Designing a minibinder against a DUF2796 domain-containing protein

How can a small helical protein grip a surface that mixes greasy side chains with charged ones? The site on this DUF2796 domain-containing protein from Betaproteobacteria spans several strands and a loop, where valine, alanine and leucine lie beside acids and arginine. Covering nonpolar atoms is generally favorable, but taking a charge out of water has a cost.

Target sequence: MKRFLPGLIALLGATAVSAQHAHAPHEHGVAALRVAIDGELLQIEFASPLDNLVGFEHAPRTDKQRKALADAEKLLNRFERLFVVPKAAACTVTGVELEHPLDEHAAHEHADNGHDHKHGDKDGQDGDHAELSVTYTLRCTAPAALDTLQVKVFDAFPRTGRIRAERVSPRGQSAATLSAKQRTLAL

Starting binder, 67 residues: QKLFEAFEKSDNLEDLFDKLEKIYKSKEIDTSLARFLAFFLYRRGIFKKGKSKKNEKLYKDFLKKIQ

Co-folded model of the target and the binder:
């Protein structure tokens, strides 16, 4: 009797509710992770509210806050402090791209003079929910061994309670929520 | 999802960005994901065939379209 509840699971395709993804960056304690693999190329993007990383969400105003941001950036630049790939995959980090919306804003100053013209905005200027993102590029010369990605983020940044992870690969897309109790993403 | 299957069938970055643009404009993906995938496809092209001024222009032009 092949009862397969697969049809039942297909009904749960409603879990592809993308609204959750759109709201994650503004939820304190929640970060986002994206992973893409093709052949020897592995790309990982980690995006987080600044509060999760340093405990504030504005441009640093004090030396203590500037140091906290610098320390967080130093940690983010070291892939191996935040993630574990299988040793057998023989991966090497080939790029780290850190994006600081706050720093770009401060450097220009006139961004706030406010012709953002961006229509995406209803009206508000919302400069008080800063995010930080980093994209890692790796070359893995034994990619058949890339079966999991383990995160160390919860230890490195204890204010992070959950990570909404998306895996994008030739075999399809999947999503999972990681936590201190579930630190491994299947690839 | 069929997104990645289309990416597997082509190494032509112009074709790939045309497909990605269509998916973006149909609102199947948001700007953040579109930027992520565009960077991935561009870096894959460099890895397979080396740097190319044509491909760099294609990538930069695509980013302007999705802002």
């Amino acid at each position: 009797m092949k009862r397969f509840l697969p049809g039942l699971i297909a009904l749960l395709g409603a879990t592809a509710v993308s609204a959750q993804h759109a709201h994650a960056p503004h939820e304190h304690g929640v970060a986002a992770l994206r992973v893409a693999i093709d052949g020897e190329l592995l790309q990982i993007e980690f995006a987080s509210p600044l509060d999760n990383l340093v405990g504030f969400e504005h441009a640093p105003r004090t030396d203590k806050q500037r140091k906290a941001l610098a320390d967080a950036e130093k940690l983010l630049n070291r892939f191996e402090r935040l993630f574990v790939v299988p040793k057998a995959a023989a991966c090497t980090v080939t790029g780290v791209e850190l994006e600081h919306p706050l720093d770009e804003h401060a450097a220009h100053e006139h961004a706030d003079n406010g012709h953002d013209h961006k229509h995406g905005d209803k009206d508000g200027q919302d400069g008080d929910h800063a995010e930080l993102s980093v994209t890692y590029t790796l070359r893995c010369t034994a990619p058949a061994a890339l079966d999991t990605l383990q995160v160390k983020v919860f230890d490195a940044f204890p204010r992070t309670g959950r990570i909404r992870a998306e895996r994008v690969s030739p075999r399809g897309q999947s999503a999972a929520t990681l936590s201190a109790k579930q630190r491994t993403l299947a690839l | 999802q069929k997104l990645f299957e289309a990416f597997e069938k082509s190494d032509n970055l112009e074709d790939l960005f045309d497909k990605l643009e269509k998916i973006y404009k149909s609102k199947e993906i948001d700007t953040s994901l579109a930027r992520f995938l565009a960077f991935f496809l561009y870096r894959r092209g460099i890895f397979k065939k080396g740097k190319s001024k044509k491909n760099e222009k294609l990538y930069k032009d695509f980013l302007k379209k999705i802002q």

All structures and effects on binding here come from computation, and none has been tested by experiment. Each variant is built from, and compared with, the reference: the best design so far, initially the starting binder. Substitutions are always in the binder.

1. What do R44T and F47M do in helix 3? The pair is predicted to be harmless, with no real gain, so the reference stays. Thr44 loses arginine's salt bridge to target Asp38 and only grazes target Leu41. Met47 keeps phenylalanine's contacts with target Glu40 and Arg139 and adds Leu41. New contacts from binder Phe39 and Arg43 to target Thr137 may offset the lost bridge.

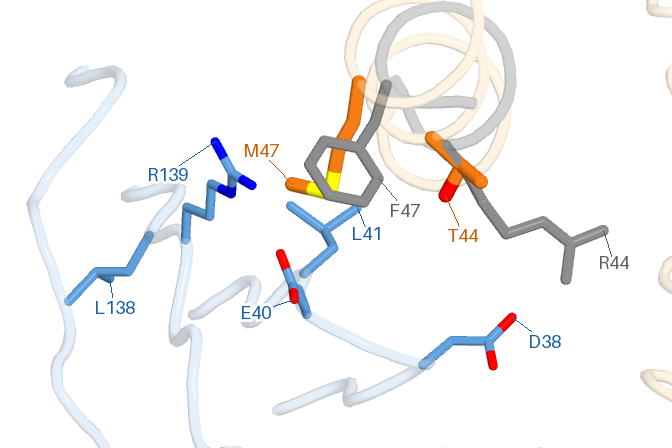
R44T and F47M near target Asp38, Glu40, Leu41 and Arg139, with old side chains gray, new ones orange and target residues blue. The close-ups each come from a single predicted structure, whose polar contacts are dashed; the text counts only contacts that most of the models share.

2. How do L33M and R44G fare in the same helix? They are predicted to be harmless, and the reference is unchanged. The binder shifts, with Met33 resting against target Arg34 as leucine does. Glycine cannot reach target Asp38, so that salt bridge again looks dispensable.

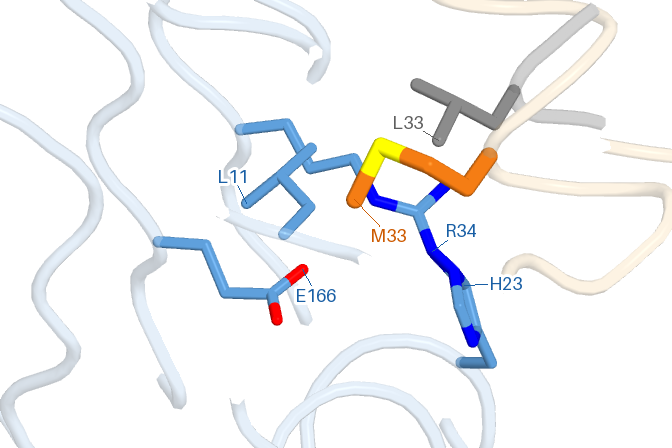
L33M near target His23, Arg34 and Glu166.

3. What follows from F4Y in helix 1 with F40I in helix 3? The prediction is very harmful, and the variant is dropped. In the reference, Phe4 lies on target Val168, Ser169 and Pro170, while Phe40 covers target Ala36, Ile37, Asp38, Leu41 and Gln43. The variant has no reliable placement, so neither the added hydroxyl nor the lost ring can be singled out.

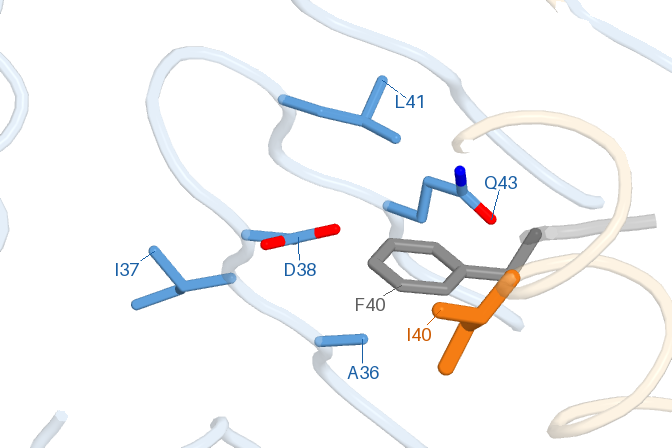
F40I with target Ala36, Ile37, Asp38, Leu41 and Gln43.

4. What about D30Y, in a loop, with F36N in helix 3? This pair is predicted to be severely harmful and is discarded. Asp30 normally forms a salt bridge with target Arg34, and Phe36 spreads over target Arg34, Val35, Ala36, Gln43 and Glu45. No dependable bound structure emerges. Losing the charge, the broad ring or both could be responsible.

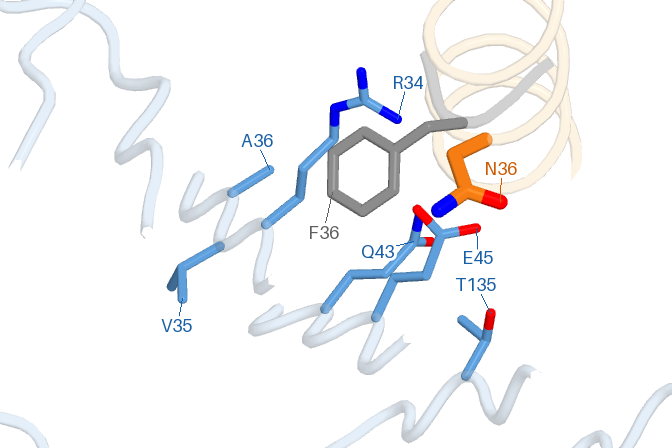
F36N near target Arg34, Val35, Ala36, Gln43 and Glu45, with the variant overlaid on the earlier pose.

5. What happens when L3I in helix 1 accompanies L33M? The combination is predicted to be helpful and becomes the reference. Position 3 has no steady contact before or after. As the binder shifts, Met33 reaches target Glu166 as well as Arg34, and binder Phe4 gains target Asp38. Methionine's longer reach may contribute, but L33M brings no gain alongside R44G, so it cannot take sole credit.

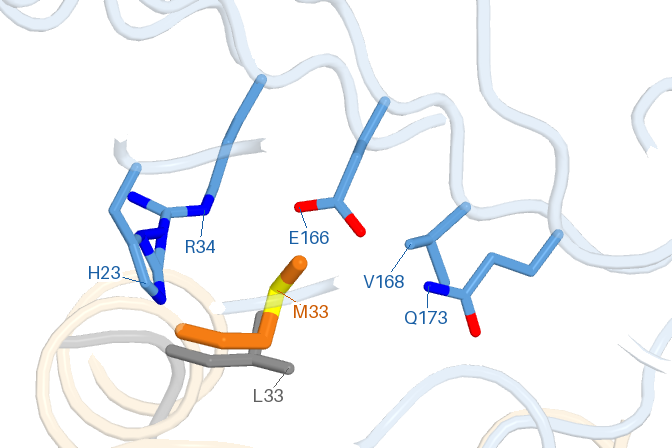
L33M with target Arg34, Glu166 and Val168.

6. How does the binder respond to K2N near its amino terminus and S32D in helix 3? These substitutions are predicted to be helpful, and both enter the reference. Lys2 has no steady partner, whereas Asn2 hydrogen-bonds to the backbone of target Pro170 and touches Gly172. Asp32 replaces serine's hydrogen bond to target Arg34 with a salt bridge, though it loses contact with target His23. The pose shifts, and either new polar pairing could explain the gain.

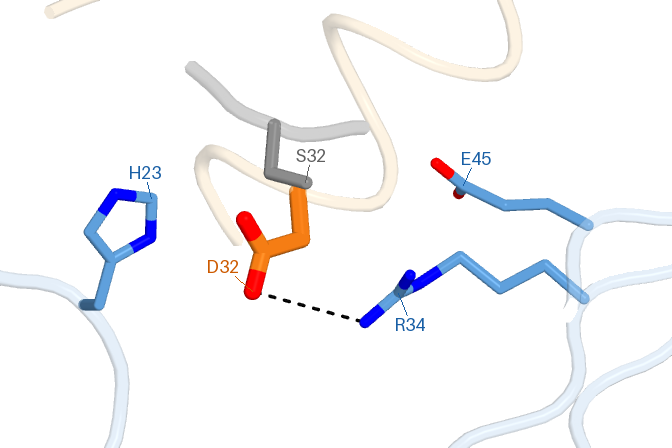
S32D beside target His23, Arg34 and Glu45.

7. What comes of F4W with T31Y in helix 3? The predicted effect is harmless, leaving the reference in place. Trp4 retains phenylalanine's contacts with target Asp38, Val168, Ser169 and Pro170 but loses Ile37. Tyr31 reaches target His21, where threonine has no lasting contact. The extra aromatic bulk appears to fit without adding much.

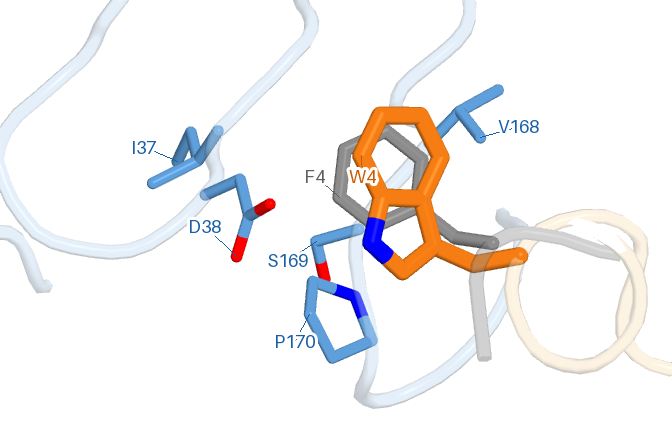
F4W against target Asp38, Val168, Ser169 and Pro170.

8. Do the loop substitutions I29V and Q67S matter? They are predicted to be harmless and are not retained. Val29 brushes target Leu5, where isoleucine makes no steady contact, and Ser67 gives up glutamine's faint touch on target His21. Both positions seem peripheral, even though the pose shifts.

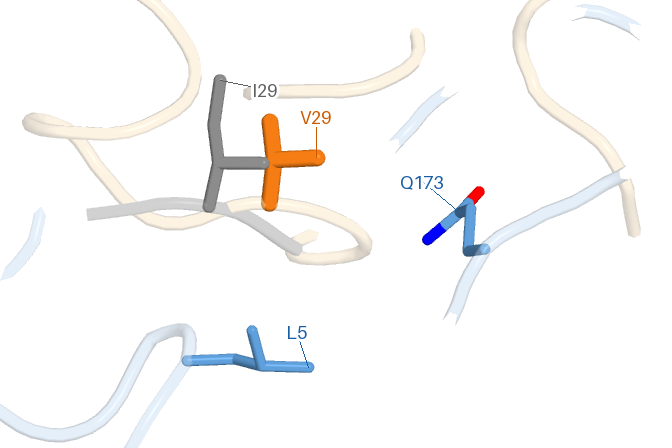
I29V with target Leu5 and Gln173.

9. What is the effect of M33N with Q67N? It is predicted to be strongly harmful, so the reference stands. Met33 packs against target Arg34, Glu166 and Val168. Asn33 instead hydrogen-bonds to Arg34 and Glu166 and leaves Val168, while the shifted binder loses the bond from its Asn2 to target Pro170. Asn67 makes no steady contact. Since position 67 tolerates serine, position 33 is the likelier cause: hydrogen bonds may be a poor exchange for nonpolar packing here.

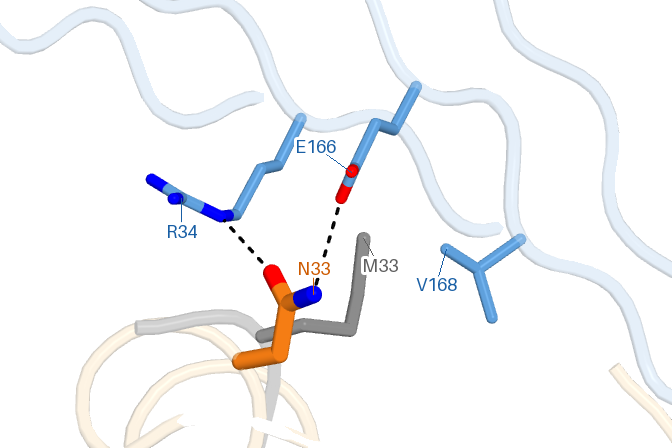
M33N with target Arg34, Glu166 and Val168.

10. Where do F36Y and F47W lead? They are predicted to be very harmful and are set aside. Tyr36 makes hydrogen bonds to the target backbone at Arg34, Ala36 and Gln43 but loses phenylalanine's contact with Ile44. Trp47 trades target Leu41 for Glu40, and in the shifted pose binder Met33 leaves target Val168. Either enlarged side chain may disturb the seating of helix 3.

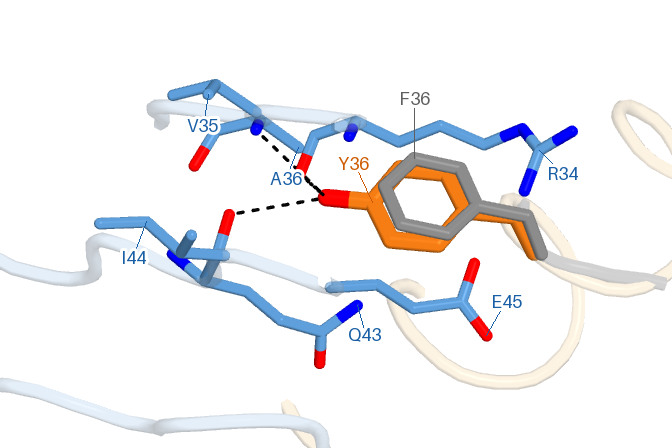
F36Y among target Arg34, Val35, Ala36, Gln43 and Ile44, with the old binder overlaid on the new pose.

11. How do F36L and F40H fare together? A severely harmful effect is predicted, and neither is kept. The original rings cover the target strands around Ala36 and Gln43, whereas the variant finds no convincing pose. Leucine lacks a flat face and histidine is smaller and more polar, so both could weaken that cover.

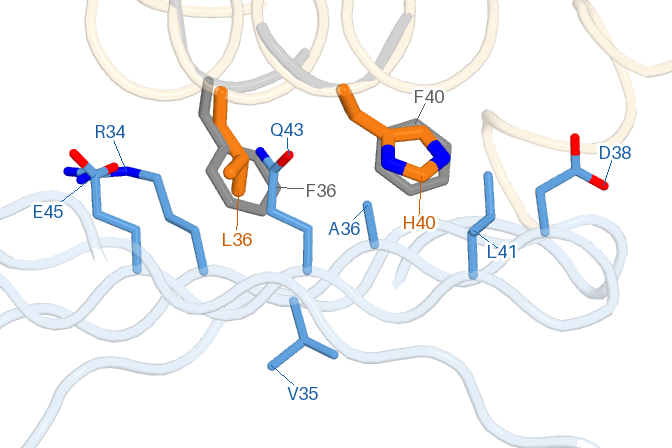
F36L and F40H near target Arg34, Ala36, Asp38, Leu41 and Gln43, with the variant overlaid on the earlier pose.

12. What do F4K and M33K do? These too are predicted to be very harmful, and the reference remains. Phe4 and Met33 both pack against target Val168, but with lysines the binder cannot be placed reliably. Plausibly, charges suit this nonpolar spot poorly, and Lys33 might also be repelled by target Arg34.

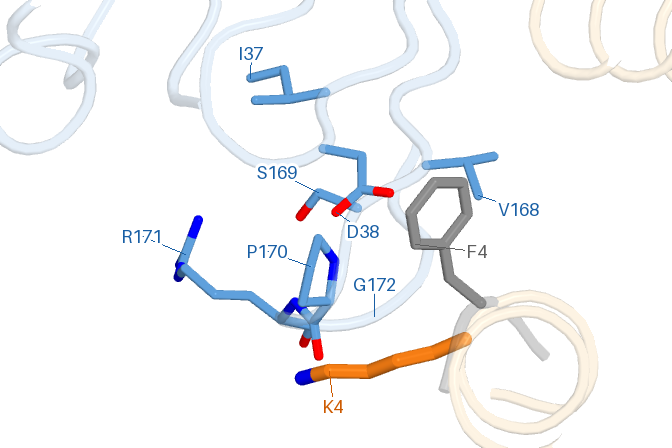
F4K near target Asp38, Val168, Ser169 and Pro170, with the variant overlaid on the earlier pose.

13. What results from E8M in helix 1 with F40Y? The pair is predicted to be harmful, less drastically, and is not adopted. Met8 still touches target Pro170 and removes a negative charge close to target Asp38, which ought to be favorable. Tyr40 keeps most of phenylalanine's contacts but loses target Ile37. Its hydroxyl is thus the more natural suspect, though it is not tested alone.

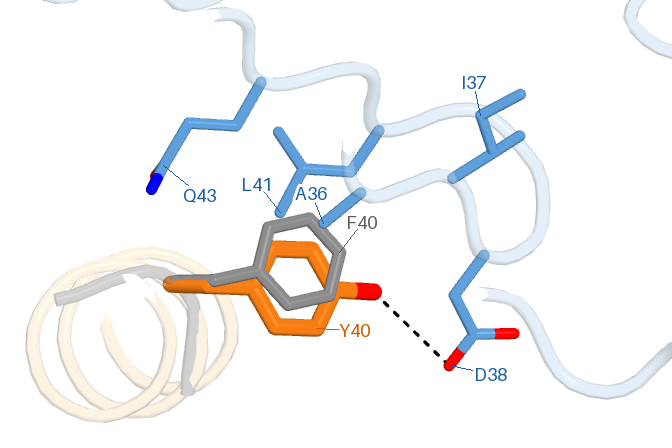
F40Y with target Ala36, Ile37, Asp38, Leu41 and Gln43.

14. What about K27R, in a loop, with F47I? The variant is predicted to be harmless, and the reference carries on. Arg27 just grazes target Gln20, where lysine has no steady contact. Ile47 keeps target Leu41 but lets go of Arg139, suggesting that position 47 needs no ring.

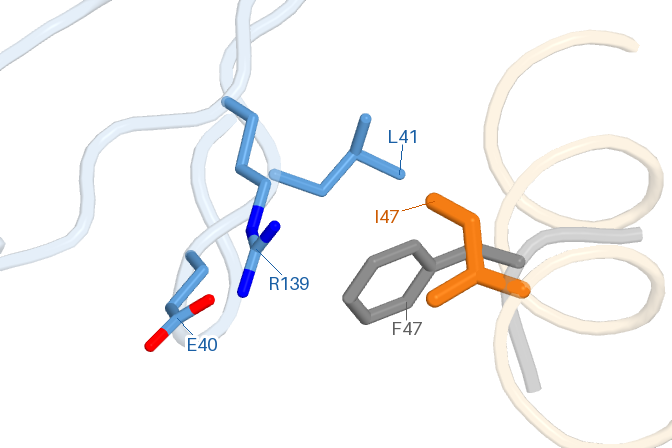
F47I near target Glu40, Leu41 and Arg139.

15. How does the pair F4M and F47M perform? It is predicted to be helpful and becomes the reference. Met4 keeps target Asp38, Val168, Ser169 and Pro170 while losing Ile37, and Met47 keeps Leu41 while losing Arg139. The binder shifts, and its Gln1 gains a backbone hydrogen bond with target Gln173. Flexible side chains may allow better seating, but their own contacts do not explain the gain.

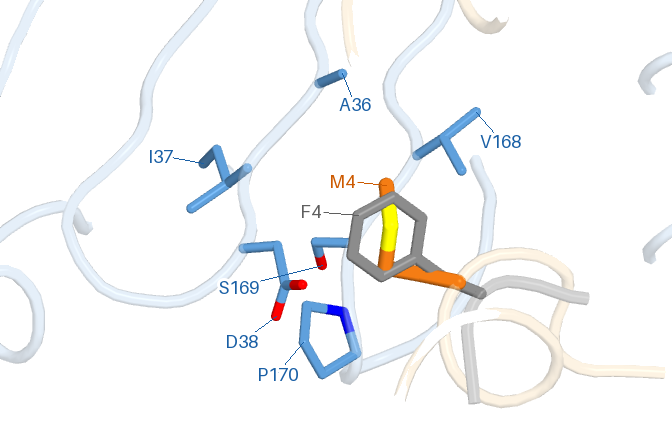
F4M with target Asp38, Val168, Ser169 and Pro170, the old binder overlaid on the new pose.

16. What happens with F36W and F40L? They are predicted to be strongly harmful, and both phenylalanines stay. Trp36 loses target Ile44 and Leu40 loses target Ile37, although most contacts survive. The pose shifts, and binder Ile3 loses the hold it has in the reference on target Val168 and Gln173. Changing side-chain sizes in helix 3 may therefore unsettle helix 1 too.

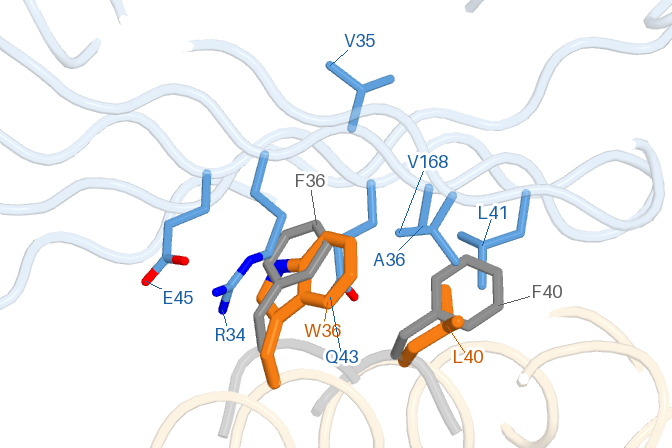
F36W and F40L near target Arg34, Val35, Ala36, Leu41 and Gln43.

17. What do D15K in helix 2 and F39K in helix 3 change? They are predicted to be harmless, and neither is carried forward. Position 15 has no steady contact either way. Lys39 still packs on target Gln43 and Thr135 and turns phenylalanine's contact with Glu97 into a salt bridge, apparently an even trade.

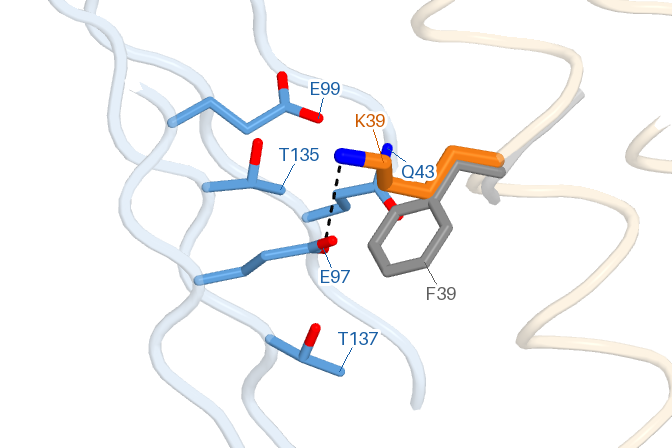
F39K with target Gln43, Glu97 and Thr135.

The best design overall is variant 15, carrying K2N, L3I, F4M, S32D, L33M and F47M. It is predicted to be a large improvement on the start, with a confidently modeled interface.

Final binder: QNIMEAFEKSDNLEDLFDKLEKIYKSKEIDTDMARFLAFFLYRRGIMKKGKSKKNEKLYKDFLKKIQ

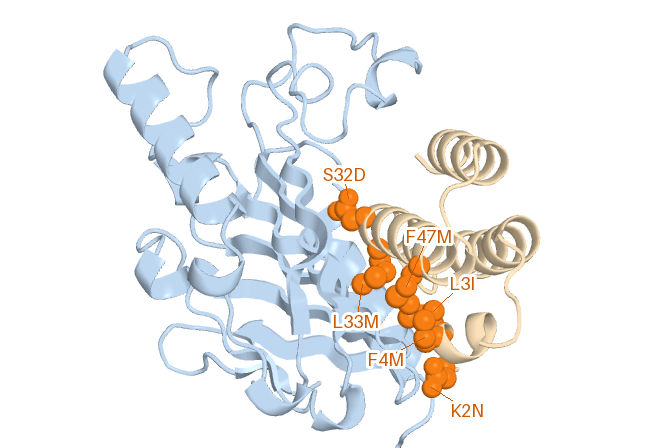
The final complex, with the target pale blue, the binder pale orange and side chains that differ from the start as orange spheres.

What does this target want? The predictions favor phenylalanine at binder positions 36 and 40, lying across the target strands around Ala36 and Gln43. Every variant that replaces either ring fares worse, although each contains another substitution too. They also favor nonpolar side chains around target Val168: isoleucine at 3, methionine at 33, and methionine at 4, where phenylalanine and tryptophan also fit. Around this core, the favored design has Asp32 paired with target Arg34 and Asn2 bonded to the backbone of target Pro170.

The edges appear more forgiving. Position 39 accepts lysine, position 44 can give up its salt bridge, and position 47 takes methionine or isoleucine. The predictions argue against resizing the central rings, adding polar groups to them, or putting polar or charged side chains at 4 and 33, even when new hydrogen bonds form.